Student: The target is a VapC family toxin from a type II toxin-antitoxin system of an unclassified Rhizobium. Its site is a surface of helices and connecting loops, and the binder is an antibody Fv.

Target sequence: MSVIIDTNVLVRAIVQDNAEEAERAMAVLAAHEVVIPNQTFCELIWVLGRVYKLSHGELIGVVSAWSDTEGVVVDTAAVAAGLAIMKRGGDFADGIVAFEGRRMGGSVLATFDRRAARILADEGNECILV

Starting Fv: VH: EVQLQESGPSLVKPSQTLSLTCSVTGDSINILFWSWIRKFPGNKLEYMGYIIYRAGKDYHPSLKSRISITRDTSKNQYYLQLNSVTTEDTATYYCASFSRGVWGAGTTVTVSS VL: DIVLTQSPATLSVTPGDSVSLSCRASQSVDEYLHWYQQKSHESPRLLIKYAKELASGIPSRFSGSGSGTDFTLSINSVETEDFGMYFCQQSLQVFFTFGGGTKLEIK

Folding the sequences together gives this model.
């Protein structure tokens, strides 16, 4: 049986700042094959960076470790695209947005963010600045 | 207030295993990244590796063959083990949390006959 | 590995002088560059995060600038408590790297 994991369950398991919730979250993760959706990863990274002050490199480490964990199912191509953007200094979510949009038939990402557009373009994602 | 303190031997003989302890107070080591760094004579700093609870651990490629980082959550401690040391491993060793912005005071380890 | 090169290795100044310390990266680290101070027998102390953001409790005489490969730490009107080692650190990659340091010493 595969269990879809939301952001709060994953945060509790990783951060461990509430012992009772962490224990329950870990019990679910130990008992099942788990599925981590792209949105859960995007939200996790935001929480860990903003609330728990993880560095950019540490966030890469968290995503990489969880995506490589036995019994954890992820959208491997999407996660790889998100990580490729992060390794250039960009945001994971921008890589996910570009990847998912292209999979749905989009060809160009429109953004206000000049830095994001440059990083995305360096990875082969066409952008227009609005 | 988060505090880290390194402990272990100050002198280790070549070919032996260096074992250090980081004791953490004011926070749980189950939270986030916990790292080992060393500073060589001449002030060069090297990031040795990290451990995260449940998400795993990884080490700098130059050390992977002889390093181990482990933890004991019941003691709120994490550990460095470096096998087969040489005089080139003489350094001041720090434990650190970069997300908390704290380092230990460091412990100097000399590798000498 | 991303190599961080700091210059100068030593700065000798009189209290009240203003100084700038350089850190150059071998490849772009975007804004993921941080500055530390380490005095003798003390733990490293975070001064500037993300190239420009003053860390909590750090005096406003400290400031940072730069992005990409070239970064500067500035101290406006050095005080006697500022003497010590300063080093930069990148956090773009999970295995952080550090500069060789600049020693700020009294003239």

How do they meet?

Tutor: All structures and binding outcomes here are computed, not measured. Numbering is sequential along each chain; binder residues carry VH or VL, and the rest are the target's.

VH Leu32 rests against target Tyr52 and Leu54, VH Phe33 against Glu58 and Gly61, and VH Ser99 against Leu54. CDR-H2 reaches Gln16, Met26 and Trp66. VL Asp30 forms a salt bridge with Arg115, VL Tyr32 hydrogen-bonds to His56 and the Gly89 backbone, and CDR-L3 lies along Gly57 and Glu58.

Student: What does VH p.Leu32Trp / VH p.Phe33Thr / VL p.Phe96Asn do?

Tutor: Predicted affinity falls, so the start remains the incumbent, our best design so far. VH Trp32 keeps Tyr52 but trades Leu54 for Lys53. VH Thr33 hydrogen-bonds to Glu58 but leaves Gly61, and VL Asn96 loses the old ring's contact with Glu58. Elsewhere, contacts with Gln16, Trp66 and Leu54 go, while one with Ile60 appears. Lost packing probably outweighs the gains, though no single mutation can be blamed.

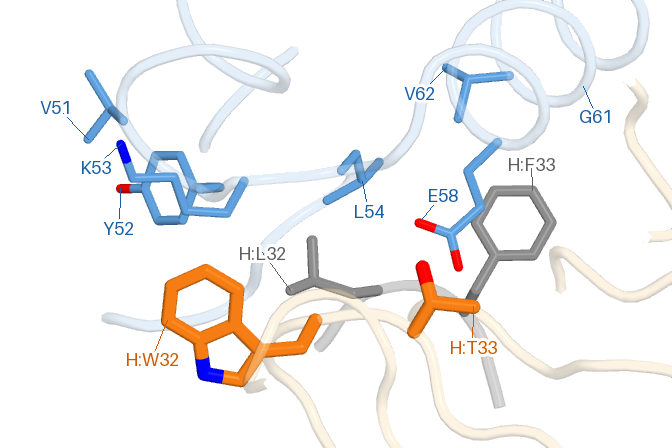
VH p.Phe33Thr and VH p.Leu32Trp, with old side chains gray and new ones orange, beside target Tyr52, Lys53, Leu54 and Glu58 in blue. Each close-up shows one of several predicted models, with close polar atoms joined by dashes; the text counts only contacts that most of the models share.

Student: And VH p.Arg54Phe?

Tutor: This mutant is predicted to bind better and becomes the incumbent. In CDR-H2, the arginine lay against Met26 alone, whereas phenylalanine reaches Met26, Leu29 and Trp66. That hydrophobic patch plausibly suits a nonpolar ring better than a charged group that is costly to remove from water.

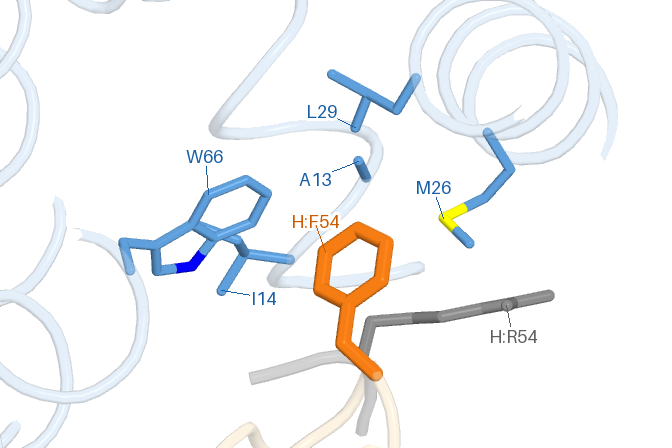
VH p.Arg54Phe with target Met26, Leu29 and Trp66.

Student: Building on that, what about VH p.Phe33Tyr / VH p.Tyr53Glu / VL p.Leu92Phe?

Tutor: Predicted affinity is about level, and the mutations are not kept. VH Glu53 adds Ile14 to its Gln16 contact, and VL Phe92 settles against His56 and Gly89, which leucine only grazed. However, VH Tyr33 loses the incumbent's contact with Leu54, and VL Tyr32 loses both hydrogen bonds. Gains and losses seem to cancel.

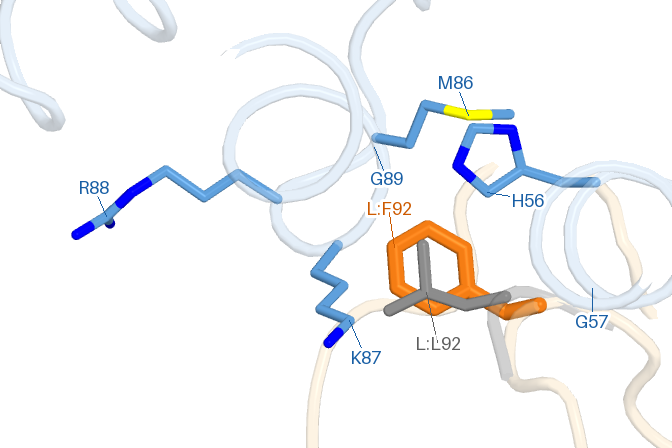
VL p.Leu92Phe near target His56, Arg88 and Gly89.

Student: How does VL p.Tyr50Ile / VL p.Leu92Phe / VL p.Phe96Leu compare?

Tutor: It is a poorer predicted binder. VL position 50 has no lasting contact either way. VL Phe92 meets Arg88 and Gly89, but VL Leu96 lets go of Glu58, VH Phe33 loses Leu54 and Val62, and VL Tyr32 loses its bond to His56. That bond vanishes in both mutants carrying VL Phe92, so the added ring may disturb it.

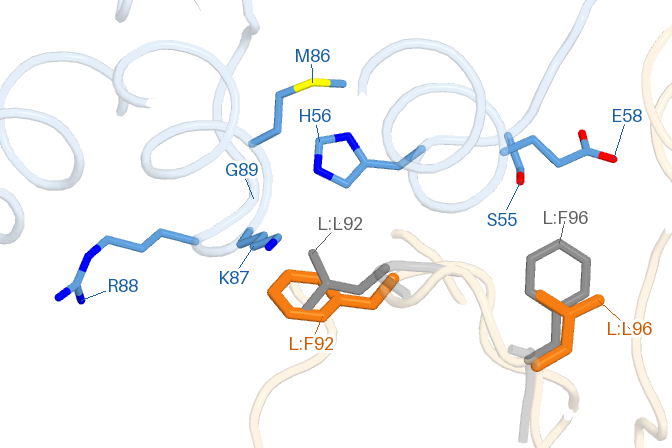
VL p.Leu92Phe and VL p.Phe96Leu with target His56, Glu58, Arg88 and Gly89.

Student: What happens with VH p.Ser99Thr?

Tutor: Predicted affinity decreases. This CDR-H3 residue still sits against Lys53 and Leu54 and even gains a hydrogen bond to Glu58, so the contacts don't explain the result. An extra hydrogen bond need not be a net gain.

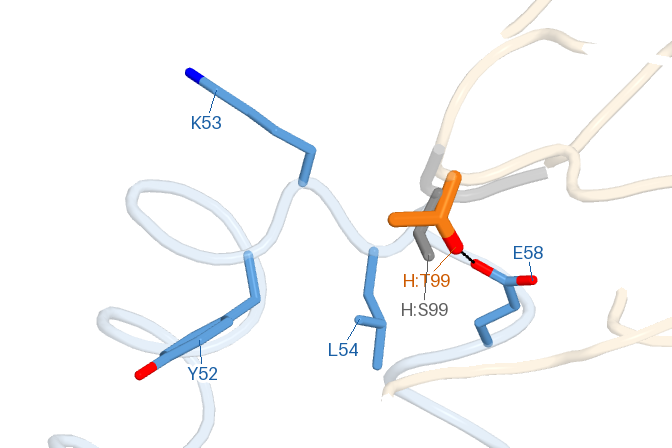
VH p.Ser99Thr beside target Lys53, Leu54 and Glu58.

Student: And VH p.Phe33Leu / VL p.Tyr32Asp / VL p.Ser91Ala?

Tutor: That mutant is far inferior by the score. VH Leu33 keeps Glu58 but loses Leu54 and Val62. VL Asp32 merely brushes His56, giving up tyrosine's packing and hydrogen bonds with His56 and Gly89. VL Ala91 retains the backbone-to-backbone bond with Gly57. Removing two aromatic rings is the likely cost, though their shares can't be separated.

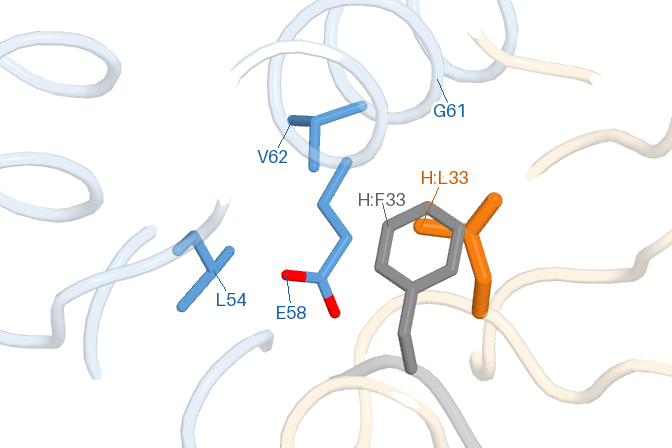
VH p.Phe33Leu with target Leu54, Glu58 and Val62.

Student: What about VL p.Ser91Arg?

Tutor: Predicted affinity falls sharply. Serine's backbone bonded to that of Gly57, but with arginine the complex can't be placed reliably, so there are no new contacts to read. Such a close approach may leave no room for a long side chain.

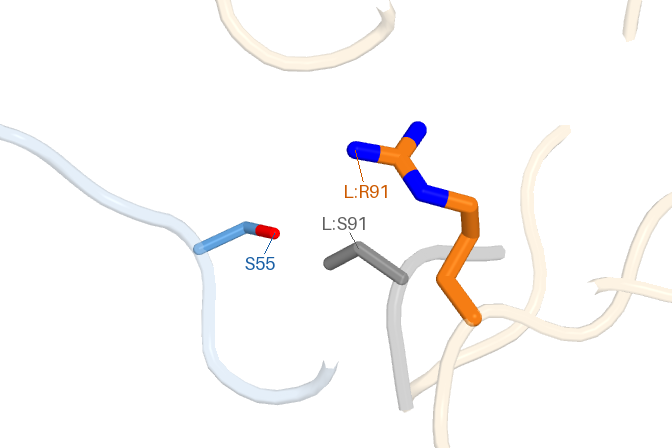
VL p.Ser91Arg near target Ser55.

Student: How does VL p.Val94Tyr fare?

Tutor: It is predicted to bind much worse. Valine in CDR-L3 lay against Gly57, and the tyrosine mutant yields no trustworthy arrangement. Perhaps a large, rigid ring can't fit against the helix there.

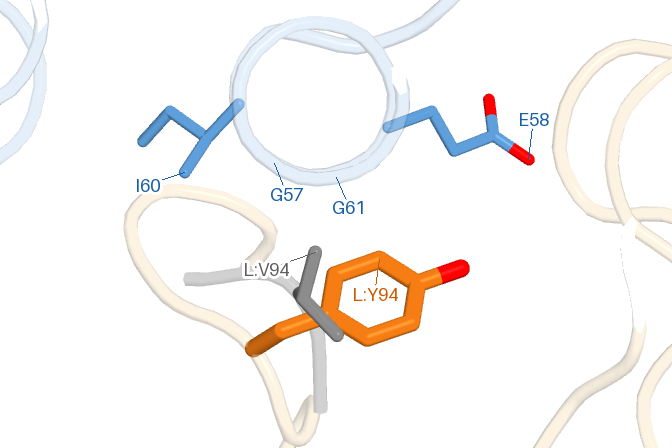
VL p.Val94Tyr with target Gly57, Ile60 and Gly61.

Student: And VL p.Val94Gly?

Tutor: This is also a far poorer predicted binder. Glycine hardly reaches Gly57, and VH Phe54 loses Met26 elsewhere. With no side chain, the position offers little packing surface and may loosen the loop.

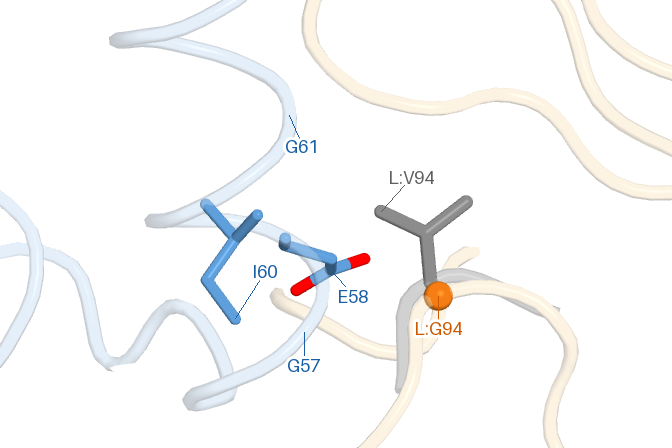
VL p.Val94Gly beside target Gly57, Glu58 and Gly61.

Student: And VL p.Val94Lys?

Tutor: Predicted affinity rises, and VL Lys94 joins VH Phe54 in the incumbent. The contact moves from Gly57 to Gly61, one helical turn along. No salt bridge appears, so the benefit may come from lysine's slender, flexible chain lying over the surface that these glycines leave open.

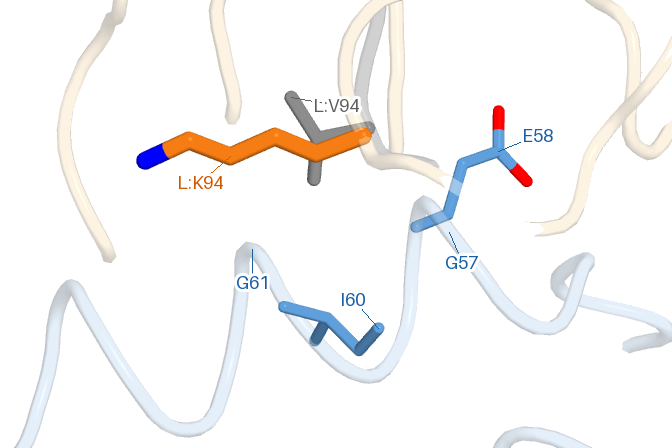
VL p.Val94Lys alongside target Gly57, Glu58, Ile60 and Gly61.

Student: What does VL p.Phe96Gln do?

Tutor: The mutant is inferior by the score. Phenylalanine pressed against Glu58, while glutamine only skims Ser55 and Glu58. Glutamate has a nonpolar stem beneath its charge, and a ring probably covers it better than an amide does.

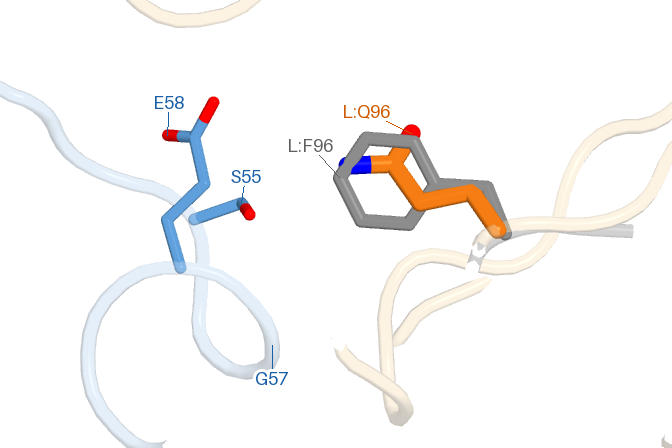
VL p.Phe96Gln with target Ser55, Gly57 and Glu58.

Student: What of VH p.Leu32Val / VH p.Tyr53Thr / VL p.Lys94Ala?

Tutor: Predicted affinity is essentially unchanged, so the incumbent stays. VH Val32 keeps Leu54 and exchanges Tyr52 for Ile14 and Val15, while VH Thr53 still meets Gln16. VL Ala94 has only glancing contact with Gly57 and Gly61. Meanwhile VH Asn30 gains Val15 and Tyr52, and VH Ile52 gains Val62. New VH packing may offset what the lysine supplied.

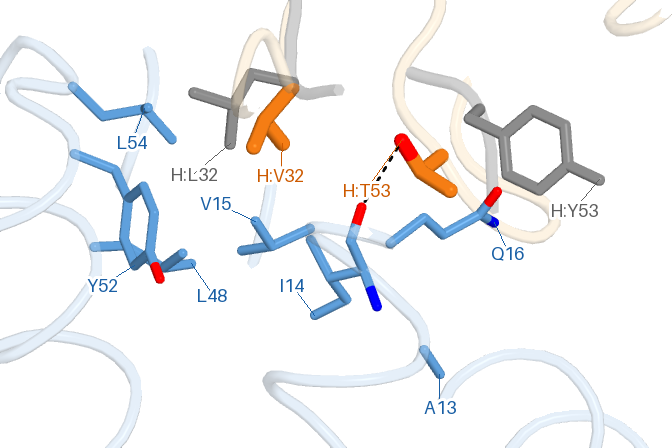
VH p.Leu32Val and VH p.Tyr53Thr among target Ile14, Val15, Gln16, Tyr52 and Leu54.

Student: And VL p.Glu31Asp?

Tutor: It roughly ties by the score and is not adopted. The CDR-L1 glutamate scarcely reached Arg115, and the shorter aspartate has no stable contact, though neighbouring VL Asp30 adds packing against that arginine. The position seems peripheral, at least when its charge is preserved.

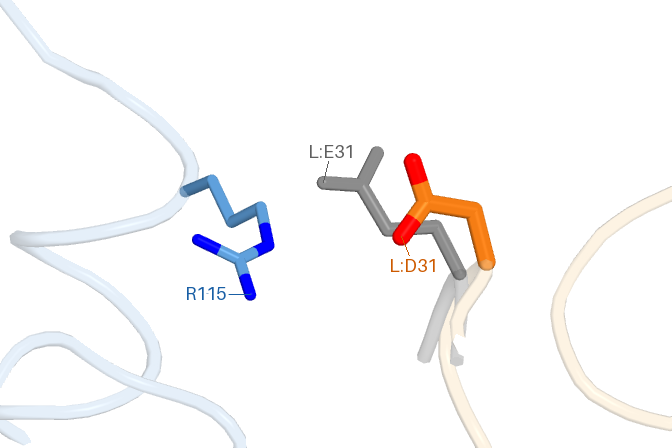
VL p.Glu31Asp near target Arg115.

Student: How about VH p.Phe33His / VH p.Tyr50Ser / VL p.Asp30Gln?

Tutor: Predicted affinity decreases steeply. VH His33 holds Leu54 and Glu58 but loses Val62, and VH Ser50 loses a faint touch on Gly61. VL Gln30 replaces the salt bridge with hydrogen bonds to Arg115 and the Arg88 backbone. Lost charge pairing and reduced hydrophobic cover could both contribute.

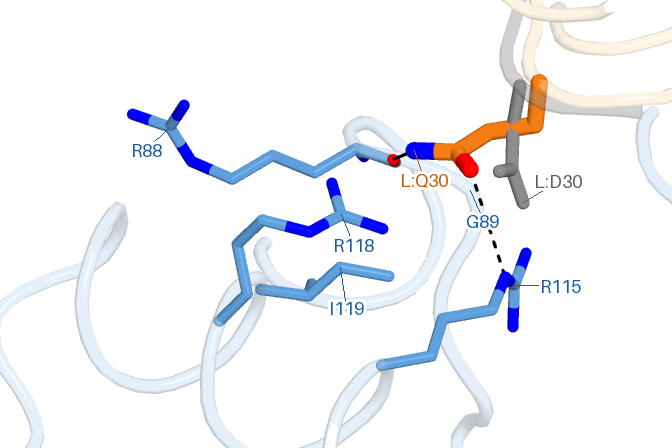
VL p.Asp30Gln with target Arg88, Arg115 and Arg118.

Student: What does VH p.Tyr53Thr / VH p.Gly56Ala / VL p.Gln93Ser give?

Tutor: A better predicted binder, so all three mutations enter the incumbent. Where tyrosine leaned on Gln16, VH Thr53 lies against Ile14 and hydrogen-bonds to its backbone. VH Ala56 lightly touches Ala65, where glycine had no steady partner, and VL position 93 stays marginal at Gly57. Threonine's hydroxyl and methyl could suit a spot offering both backbone and a hydrophobic side chain. Still, it isn't isolated here, and it made no such bond in the earlier mutant that tied.

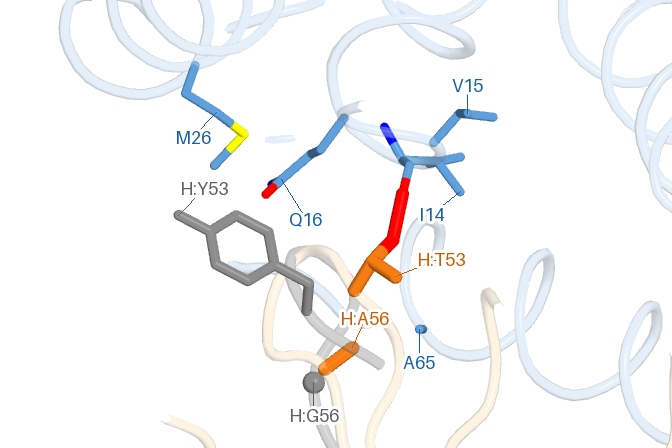
VH p.Tyr53Thr and VH p.Gly56Ala with target Ile14, Gln16 and Ala65.

Student: And VH p.Phe33Ile / VH p.Ser99Leu / VL p.Phe96Tyr?

Tutor: This one is predicted to bind far worse. VH Ile33 loses Val62, and VH Leu99 keeps Lys53 but loses Leu54. VL Tyr96 swaps packing against Glu58 for hydrogen bonds to Ser55 and Glu58. Again, polar bonds around Glu58 apparently fail to repay lost packing.

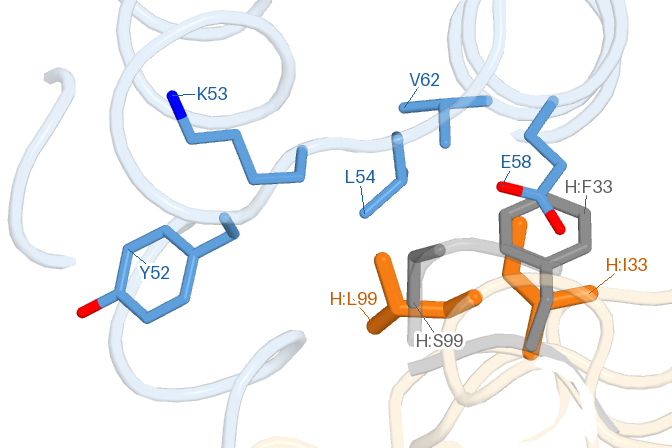
VH p.Ser99Leu and VH p.Phe33Ile beside target Lys53, Leu54, Glu58 and Val62.

Student: What about VH p.Phe54Tyr / VH p.Ser99Trp / VL p.Leu92Thr?

Tutor: Predicted affinity falls a long way. In the incumbent, VH Phe54 now lies against Ile14 and Trp66, VH Ser99 meets Lys53 and Leu54, and VL Leu92 makes only light contacts. The mutant has no dependable binding geometry. Tryptophan might crowd the space serine occupied, but that is conjecture.

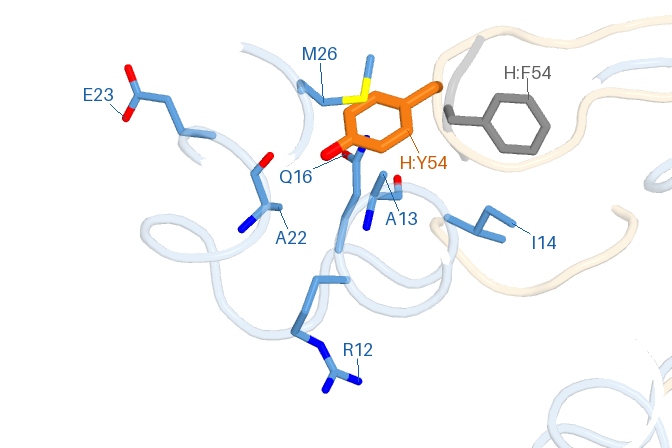
VH p.Phe54Tyr, overlaid on the incumbent's pose, with target Ala13, Ile14, Gln16 and Met26.

Student: Which design comes out best overall?

Tutor: The one carrying VH p.Tyr53Thr / VH p.Arg54Phe / VH p.Gly56Ala / VL p.Gln93Ser / VL p.Val94Lys. It is far superior to the start by the score, and its interface is modelled with confidence.

Its sequence: VH: EVQLQESGPSLVKPSQTLSLTCSVTGDSINILFWSWIRKFPGNKLEYMGYIITFAAKDYHPSLKSRISITRDTSKNQYYLQLNSVTTEDTATYYCASFSRGVWGAGTTVTVSS VL: DIVLTQSPATLSVTPGDSVSLSCRASQSVDEYLHWYQQKSHESPRLLIKYAKELASGIPSRFSGSGSGTDFTLSINSVETEDFGMYFCQQSLSKFFTFGGGTKLEIK

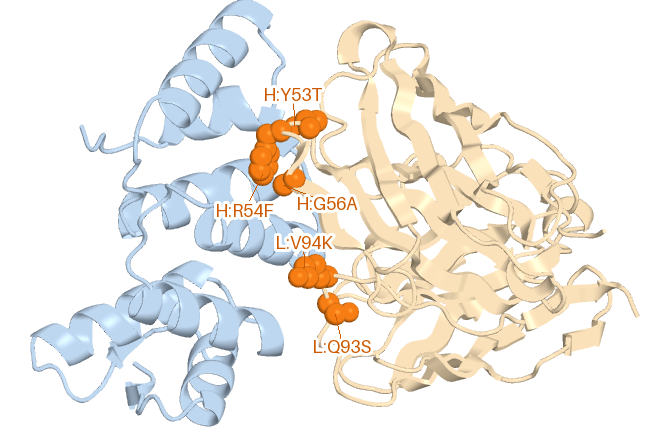
The whole final complex, with the target pale blue, the binder pale orange and side chains that differ from the start as orange spheres.

Student: So what does this target want from a binder?

Tutor: The predictions favor nonpolar cover over target Leu54, Glu58 and Val62, supplied by VH Leu32, VH Phe33 and VL Phe96, with a small serine at VH 99. Single mutations support the choices at VL 96 and VH 99; the other two rest on contacts and combined mutants, and VH Val32 is tolerated in one combination.

The clearest predicted gains come from a hydrophobic ring at VH 54, beside Trp66, and a long, flexible lysine at VL 94, over Gly61. VH Thr53, bonded to the Ile14 backbone, is favored together with VH Ala56 and VL Ser93. On the polar side, the predictions favor keeping VL Asp30 paired with Arg115, VL Tyr32 bonded to His56, Gly89 and Arg115, and a small residue at VL 91, whose backbone meets Gly57.

They argue against arginine at VL 91, tyrosine or glycine at VL 94, enlarging VH 99, and trading aromatic packing for hydrogen bonds around Glu58.